Biochemist: The target is a hemerythrin-like domain-containing protein from Endozoicomonas montiporae.

Target sequence: MDNALYIVWDEDEATGIPVIDEQYRSMVSMINTLYYFIGQDRGDEFLKPVMKMVEQFALLHFATQEEMMLQTGYEQLDEHRKMHQTLLENARQILYEQATPEGAIRALRFLSQWWRKHMNGEDKKFVEHCRKHGEFINAWNAV

Starting minibinder: MDIAEVEEVVEEMEEEMEERRENADDETAAFYDLLLDYMDTIFVQLKRIVRHAERAKRAFRRGRGRRRRQ

Computed backbone of the complex, before any changes:
């Protein structure tokens, strides 16, 4: 298997929305970090710190997306909220459970499956919607 | 969203990570340095979201907004 990377970030798949892309890169980095430590037989040691950070970035990412969806009238907002809630519930459950090597592997699989479904599926539909509102999205880059 | 609640959680995480980093081996310390850098990103982006949400509410109701809340 593999090297140091479990998920390879493809710049060709970047959304072009800087705040979202930064959040994506941070999530990928944390997933790959857990994978690295699992390969060192230290997955149980790093599971909880990684999952705590994943939870905070998930909250950040979801708040960013949902606000953009609300302000632009995105029709699938409620569906995205359900998906976001499911991720948060599962992440919190992992944080509640005892950290074990097997738990770390299960967490990695959950994160990678969620990442693939959310980022490469549902978020692409949202990004296409945002491109129709390019002037509005550009304002998110202004301070 | 309640930015103060997220900020409180992140501050507690920073304290814990600093403690764990202090006596850690080099690889573990590098991991916590990475997490601490990401926490700064979280703070910056949370404030950005709040600003944009406040600006949008003011623009919708009466043009230029007046005051931001902290």
């Amino acid at each position: 298997m593999d090297n140091a990377l479990y998920i390879v970030w493809d710049e060709d798949e970047a959304t072009g929305i800087p705040v979202i892309d930064e959040q994506y890169r941070s999530m990928v980095s944390m997933i790959n970090t857990l994978y690295y430590f699992i390969g060192q037989d230290r997955g149980d040691e790093f599971l909880k710190p990684v999952m705590k950070m994943v939870e905070q970035f998930a909250l950040l990412h979801f708040a960013t997306q949902e606000e953009m969806m609300l302000q632009t009238g995105y029709e699938q907002l409620d569906e995205h909220r359900k998906m976001h809630q499911t991720l948060l519930e599962n992440a919190r459950q992992i944080l509640y459970e005892q950290a074990t090597p097997e738990g770390a592997i299960r967490a990695l699989r959950f994160l990678s499956q969620w990442w693939r479904k959310h980022m490469n599926g549902e978020d692409k539909k949202f990004v296409e919607h945002c491109r129709k509102h390019g002037e509005f999205i550009n304002a998110w880059n202004a301070v | 969203m309640d930015i103060a609640e997220v900020e409180e959680v992140v501050e507690e995480m920073e304290e814990e990570m600093e403690e764990r980093r202090e006596n850690a081996d080099d690889e573990t310390a590098a991991f916590y340095d990475l997490l601490l850098d990401y926490m700064d990103t979280i703070f910056v982006q949370l404030k950005r979201i709040v600003r944009h949400a406040e600006r949008a509410k003011r623009a919708f109701r009466r043009g230029r907004g007046r005051r931001r809340r902290q």

Structural biologist: All structures and binding effects here are predictions, not experimental findings.

Biochemist: In the binder's second helix, A56 rests against target Q71. What's the verdict on A56→G?

Structural biologist: Indifferent: no real change in predicted binding. Glycine only grazes Q71, so the methyl group seems dispensable.

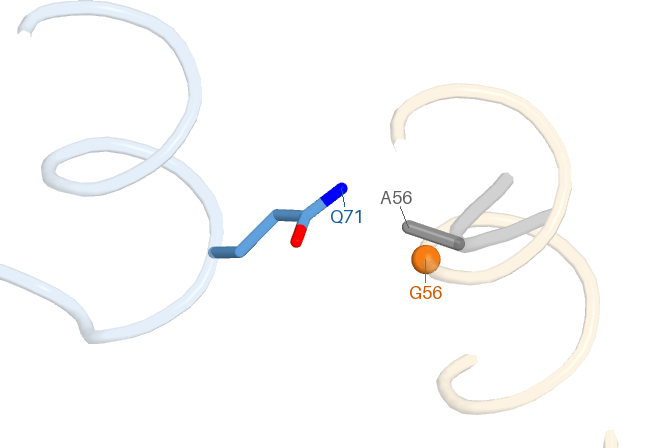
A56→G beside target Q71, with old side chains gray, new ones orange and target residues blue. Each close-up shows one of several predicted models, with close polar atoms joined by dashes; the description keeps to bonds found in a majority of the models.

Biochemist: Nearby, binder A53 meets target E67. True or false: A53→N would boost affinity.

Structural biologist: False; predicted affinity stays level. Asparagine brushes target E67 and Q71 without hydrogen bonding.

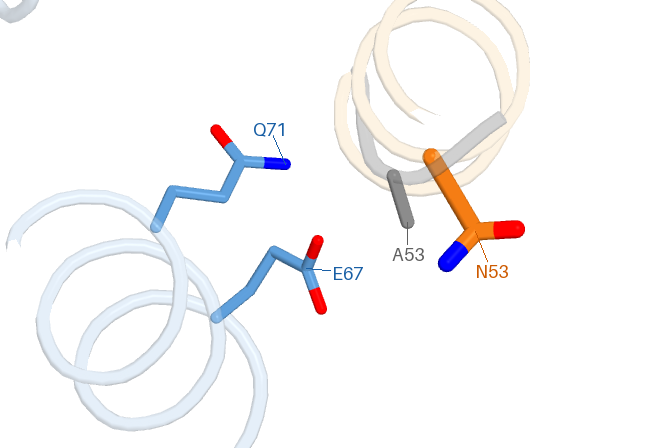
A53→N with target E67 and Q71.

Biochemist: First-helix E16 salt-bridges target K52; second-helix R48 grazes target V19 and W140, and R55 hydrogen-bonds to target V143's backbone. What's expected of E16→N + R48→A + R55→K?

Structural biologist: Likely comparable binding. Both polar links vanish and alanine merely skims V143, suggesting neither link is essential.

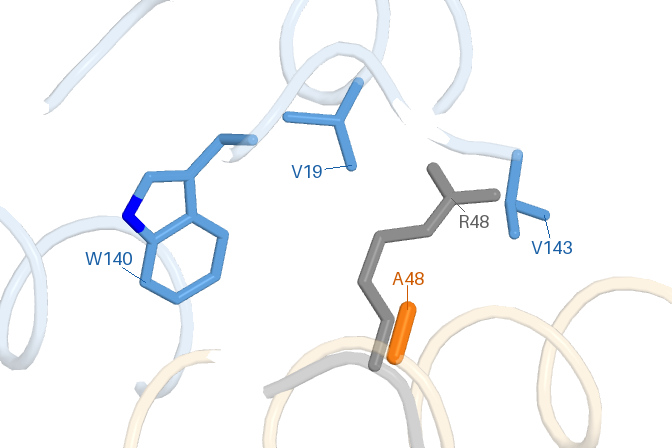
R48→A with target V19, W140 and V143.

Biochemist: Second-helix L34 lightly touches target S29 and T33. What does L34→Y do to affinity?

Structural biologist: Lowers it, in the model. Tyrosine hydrogen-bonds to S29, but binder T41 and Q45 lose some packing. The bulky ring may nudge the helix.

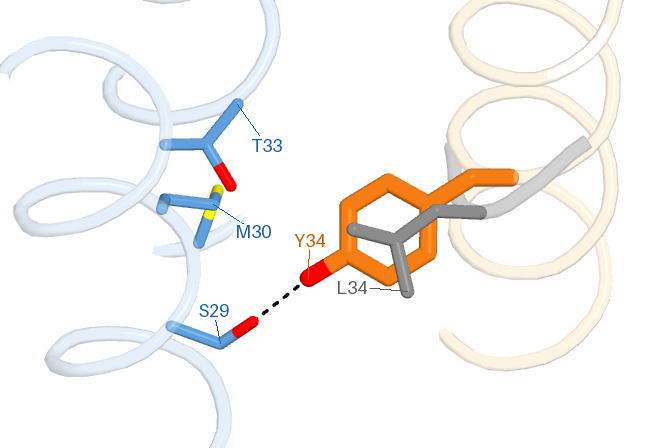
L34→Y with target S29, M30 and T33.

Biochemist: First-helix V10 grazes target Q56. Mid-second-helix, T41 contacts target E22 and F57, and I42 target Q56 and F57. Would V10→P + T41→E + I42→V mature affinity?

Structural biologist: No, predicted affinity erodes. Glutamate sits near negative E22, valine loses Q56, and proline could disrupt its helix. Any might contribute.

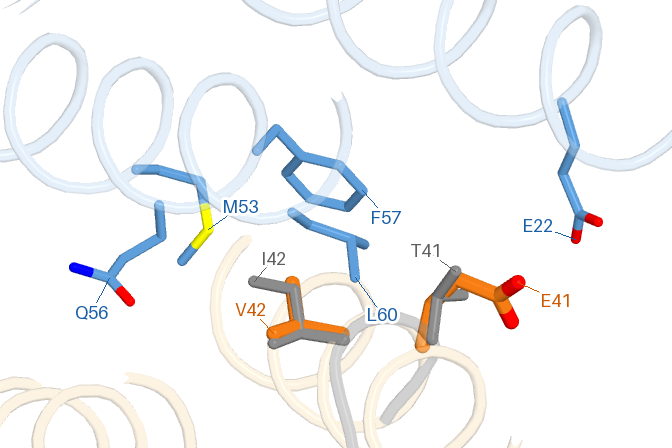
I42→V + T41→E with target E22, M53, Q56, F57 and L60.

Biochemist: Along the second helix, L35 lies against target P49 and M53, Q45 hydrogen-bonds to target E22 and Q23, and R51 skims target V143. Will L35→R + Q45→A + R51→S bind worse?

Structural biologist: Yes, far worse by prediction, with no reliable docking. Putting charge on a hydrophobic patch or deleting Q45's hydrogen bonds could explain it.

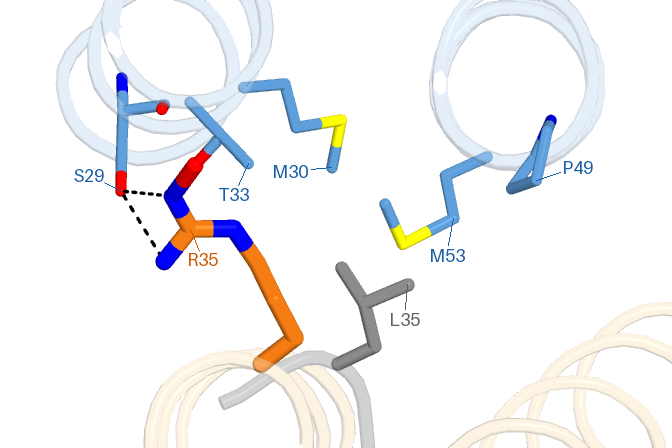
L35→R with target S29, M30, T33, P49 and M53.

Biochemist: Early in that helix, E27 salt-bridges target R42, hydrogen-bonds to target Y36 and touches target F37. Your verdict on E27→W?

Structural biologist: Unfavorable: weaker predicted binding. Tryptophan keeps only packing against Y36, apparently a poor substitute for the carboxylate's bonds.

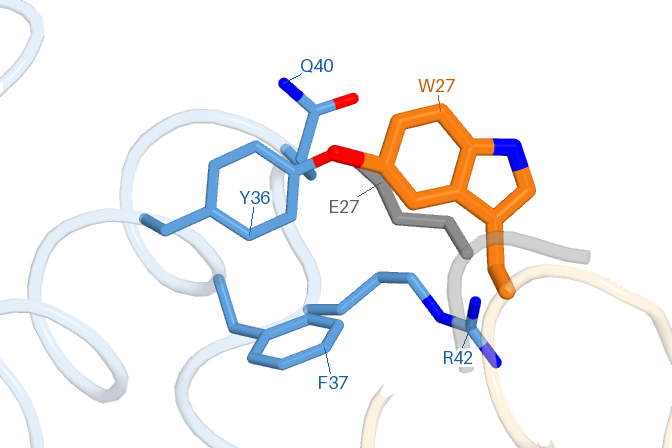
E27→W with target Y36, F37, Q40 and R42.

Biochemist: Binder R48 only brushes target V19 and W140. True or false: R48→Q would boost affinity.

Structural biologist: True, predicted affinity rises, making this the current lead. Glutamine brushes those plus target N141 and V143, while binder I49 gains target E67 and binder H52 a backbone hydrogen bond to target Q71. Perhaps the helix settles better; glutamine's own light contacts explain little.

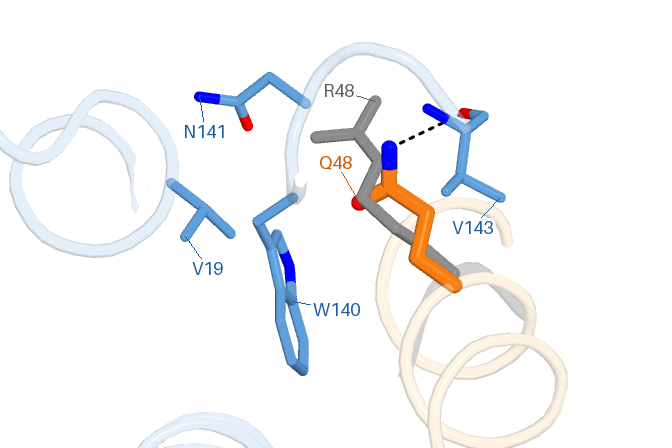
R48→Q with target V19, W140, N141 and V143.

Biochemist: Second-helix Y38 hydrogen-bonds to target S29 and contacts target S26, M30, M53 and F57. How should Y38→N compare with the current lead?

Structural biologist: Likely comparable, so tyrosine stays. Asparagine retains just M53 and F57, but new contacts from the binder's N-terminal region to target Q56 and L59 may compensate.

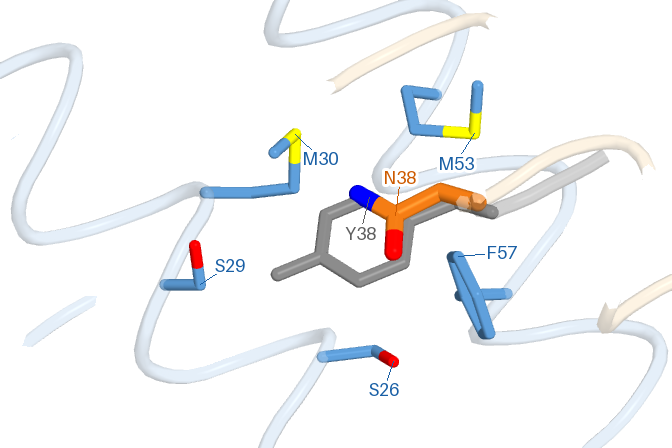
Y38→N with target S26, S29, M30, M53 and F57.

Biochemist: Second-helix Y32 leans on target P49, Q48 skims the target's tail, and I49 nestles among target A63, T64, E67 and W140. What does Y32→P + Q48→D + I49→K do?

Structural biologist: It sharply lowers predicted affinity, leaving no trustworthy complex. A helix-breaking proline and a lysine in a snug packing site are both suspects.

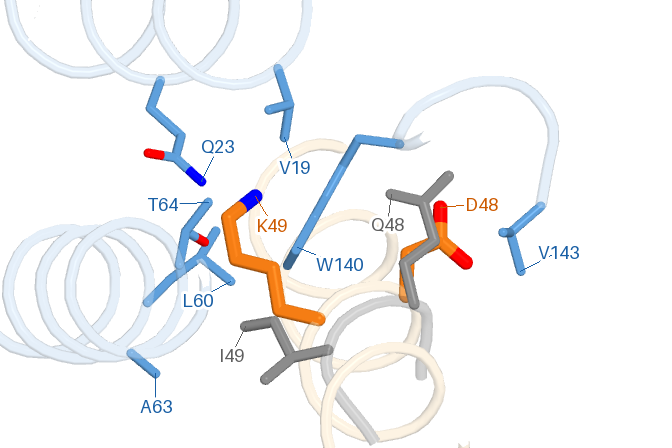
I49→K + Q48→D, overlaid on the earlier pose, with target V19, Q23, L60, A63, T64, W140 and V143.

Biochemist: Binder loop residue D25 salt-bridges target R42, T41 touches target E22, and H52 hydrogen-bonds to target Q71 and W140. Would D25→E + T41→N + H52→W mature affinity?

Structural biologist: No, predicted affinity erodes. Asparagine hydrogen-bonds to E22, and tryptophan packs against target M68, F136, A139 and W140. Losing the salt bridge and histidine's bonds may outweigh that.

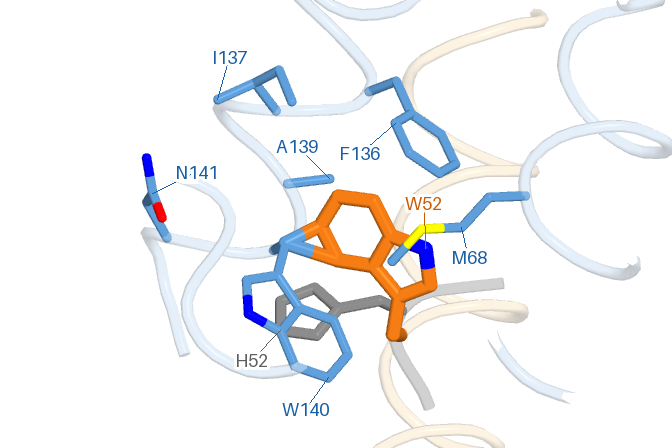
H52→W, with the old binder overlaid on the new pose, among target M68, F136, I137, A139, W140 and N141.

Biochemist: With binder T41 against target E22, will T41→D alone bind worse?

Structural biologist: Yes, far worse in the model. Aspartate puts negative charge beside E22, as glutamate did, so repulsion is the likely cause.

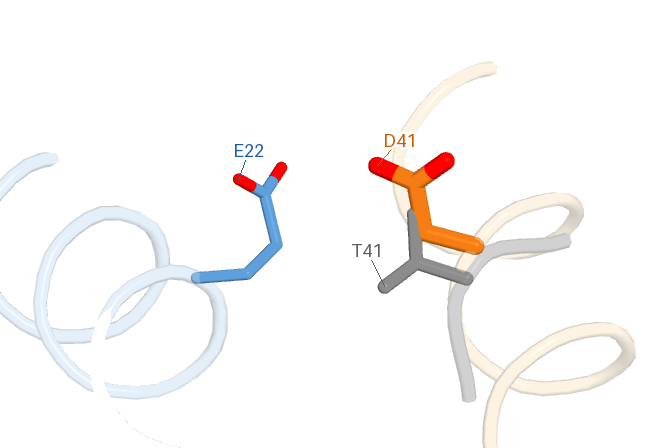
T41→D with target E22.

Biochemist: Binder E27 pairs with target R42 and Y36. What's the verdict on E27→K?

Structural biologist: Unfavorable: much weaker predicted binding. Lysine still hydrogen-bonds to Y36 but forfeits the salt bridge. Both replacements suggest that negative charge matters here.

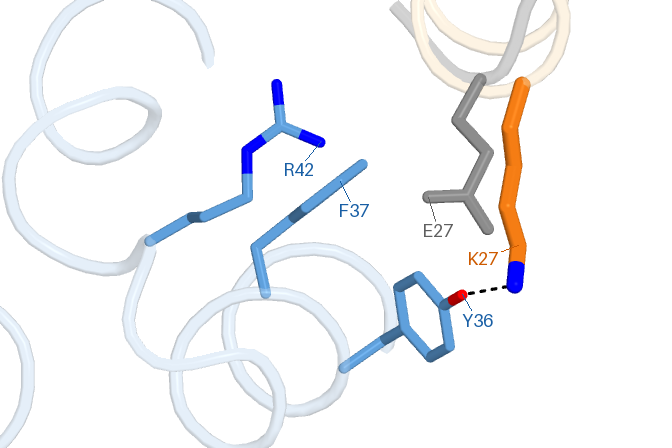
E27→K with target Y36, F37 and R42.

Biochemist: Binder Y32 touches target P49, T41 target E22, and Q48 the target's tail. True or false: Y32→E + T41→V + Q48→H would boost affinity.

Structural biologist: False; predicted affinity plunges, and no dependable pose emerges. Losing the ring against P49 might contribute, but this trial cannot separate the changes.

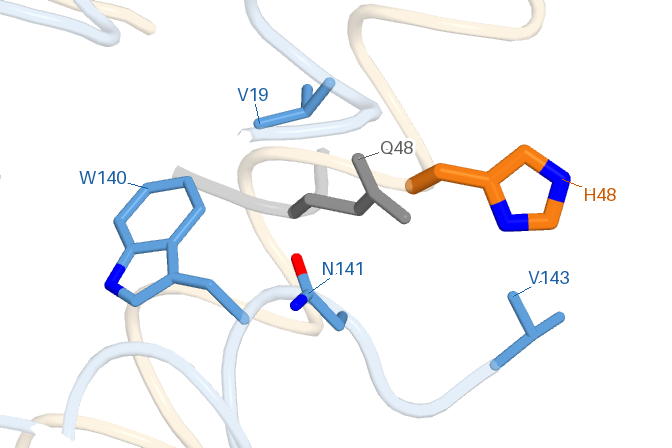
Q48→H with target V19, W140, N141 and V143.

Biochemist: What's expected of Y32→T alone, at that contact with target P49?

Structural biologist: Likely severely impaired binding. Threonine makes no lasting contact. Aromatic rings stack well on proline, and threonine is probably too short and less suited to a helix.

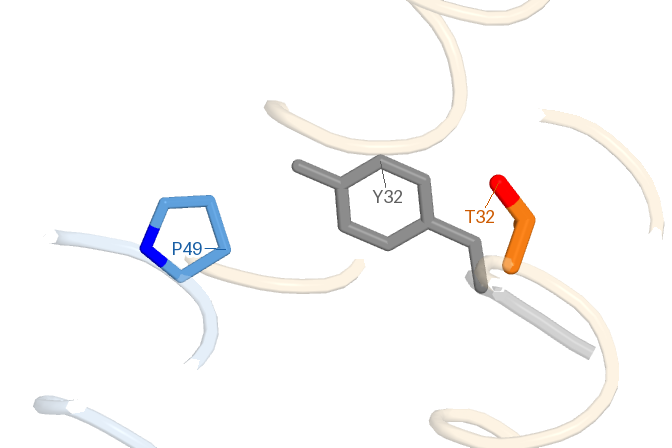
Y32→T with target P49.

Biochemist: First-helix V9 and M17 graze target Q56 and M53, respectively, while binder A56 meets target Q71. What does V9→N + M17→Y + A56→V do to affinity?

Structural biologist: Raises it, by prediction, and all three enter the current lead. Asparagine hydrogen-bonds to Q56; tyrosine packs against target P49 and M53 and hydrogen-bonds to P49's backbone; valine keeps Q71. The first helix seems better engaged, though no single change can take credit.

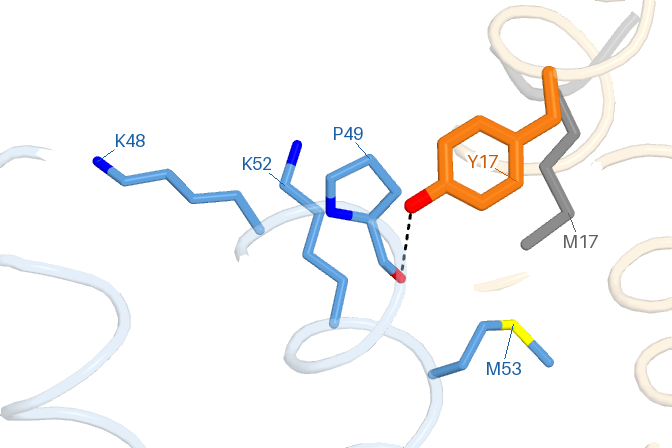
M17→Y with target K48, P49, K52 and M53.

Biochemist: Binder E16 salt-bridges target K52, I42 contacts target F57 and L60, and Q48 now hydrogen-bonds to target W140's backbone. Would E16→N + I42→L + Q48→M mature affinity?

Structural biologist: No, predicted affinity erodes greatly. Leucine adds target Q56, but the salt bridge disappears and methionine trades the hydrogen bond for packing against target V19. E16→N was tolerated in an earlier combination, which tentatively implicates the other two.

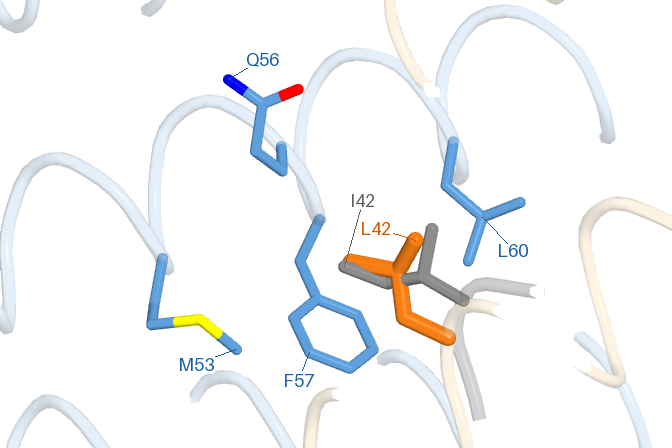
I42→L with target M53, Q56, F57 and L60.

Biochemist: In the current lead, binder Y38 hydrogen-bonds to target S29 and contacts target S26, M30 and F57. Will Y38→N bind worse here?

Structural biologist: No, it is predicted to bind better, and it is kept. Asparagine hydrogen-bonds to S26 and retains F57, while binder L34 gains target S29 and T33, perhaps using the freed space. The same change was neutral before, so its value appears to depend on context.

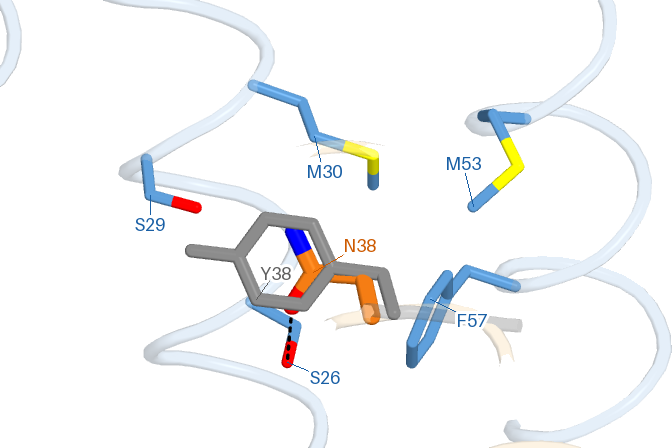
Y38→N with target S26, S29, M30, M53 and F57.

Biochemist: Which design is best overall?

Structural biologist: That one, carrying V9→N + M17→Y + Y38→N + R48→Q + A56→V. It has a confidently modelled interface and is predicted to bind far better than the start.

Final sequence: MDIAEVEENVEEMEEEYEERRENADDETAAFYDLLLDNMDTIFVQLKQIVRHAERVKRAFRRGRGRRRRQ

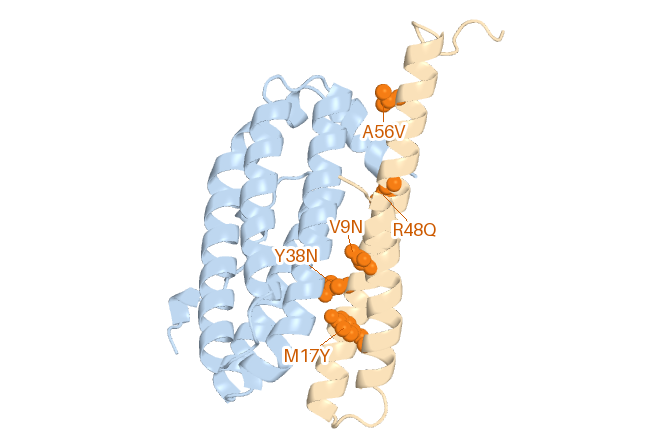
The final complex, with the target pale blue, the binder pale orange and changed side chains as orange spheres.

Biochemist: What does this target want from a binder?

Structural biologist: The predictions favor an acid at binder position 27 facing target R42, an aromatic ring at 32 against target P49, and a small uncharged residue at 41 beside target E22. Glutamine suits 48, and asparagine suits 38 in the final setting. Binder F31, L35, M39, I42, L46 and I49 form the hydrophobic face, supported by hydrogen bonds from Q45 and H52, though none was tested alone. N9, Y17 and V56 are favored as a set. The predictions argue against acids at 41, lysine or tryptophan at 27, tyrosine at 34 and threonine at 32, and less certainly against helical prolines or charges within the hydrophobic face.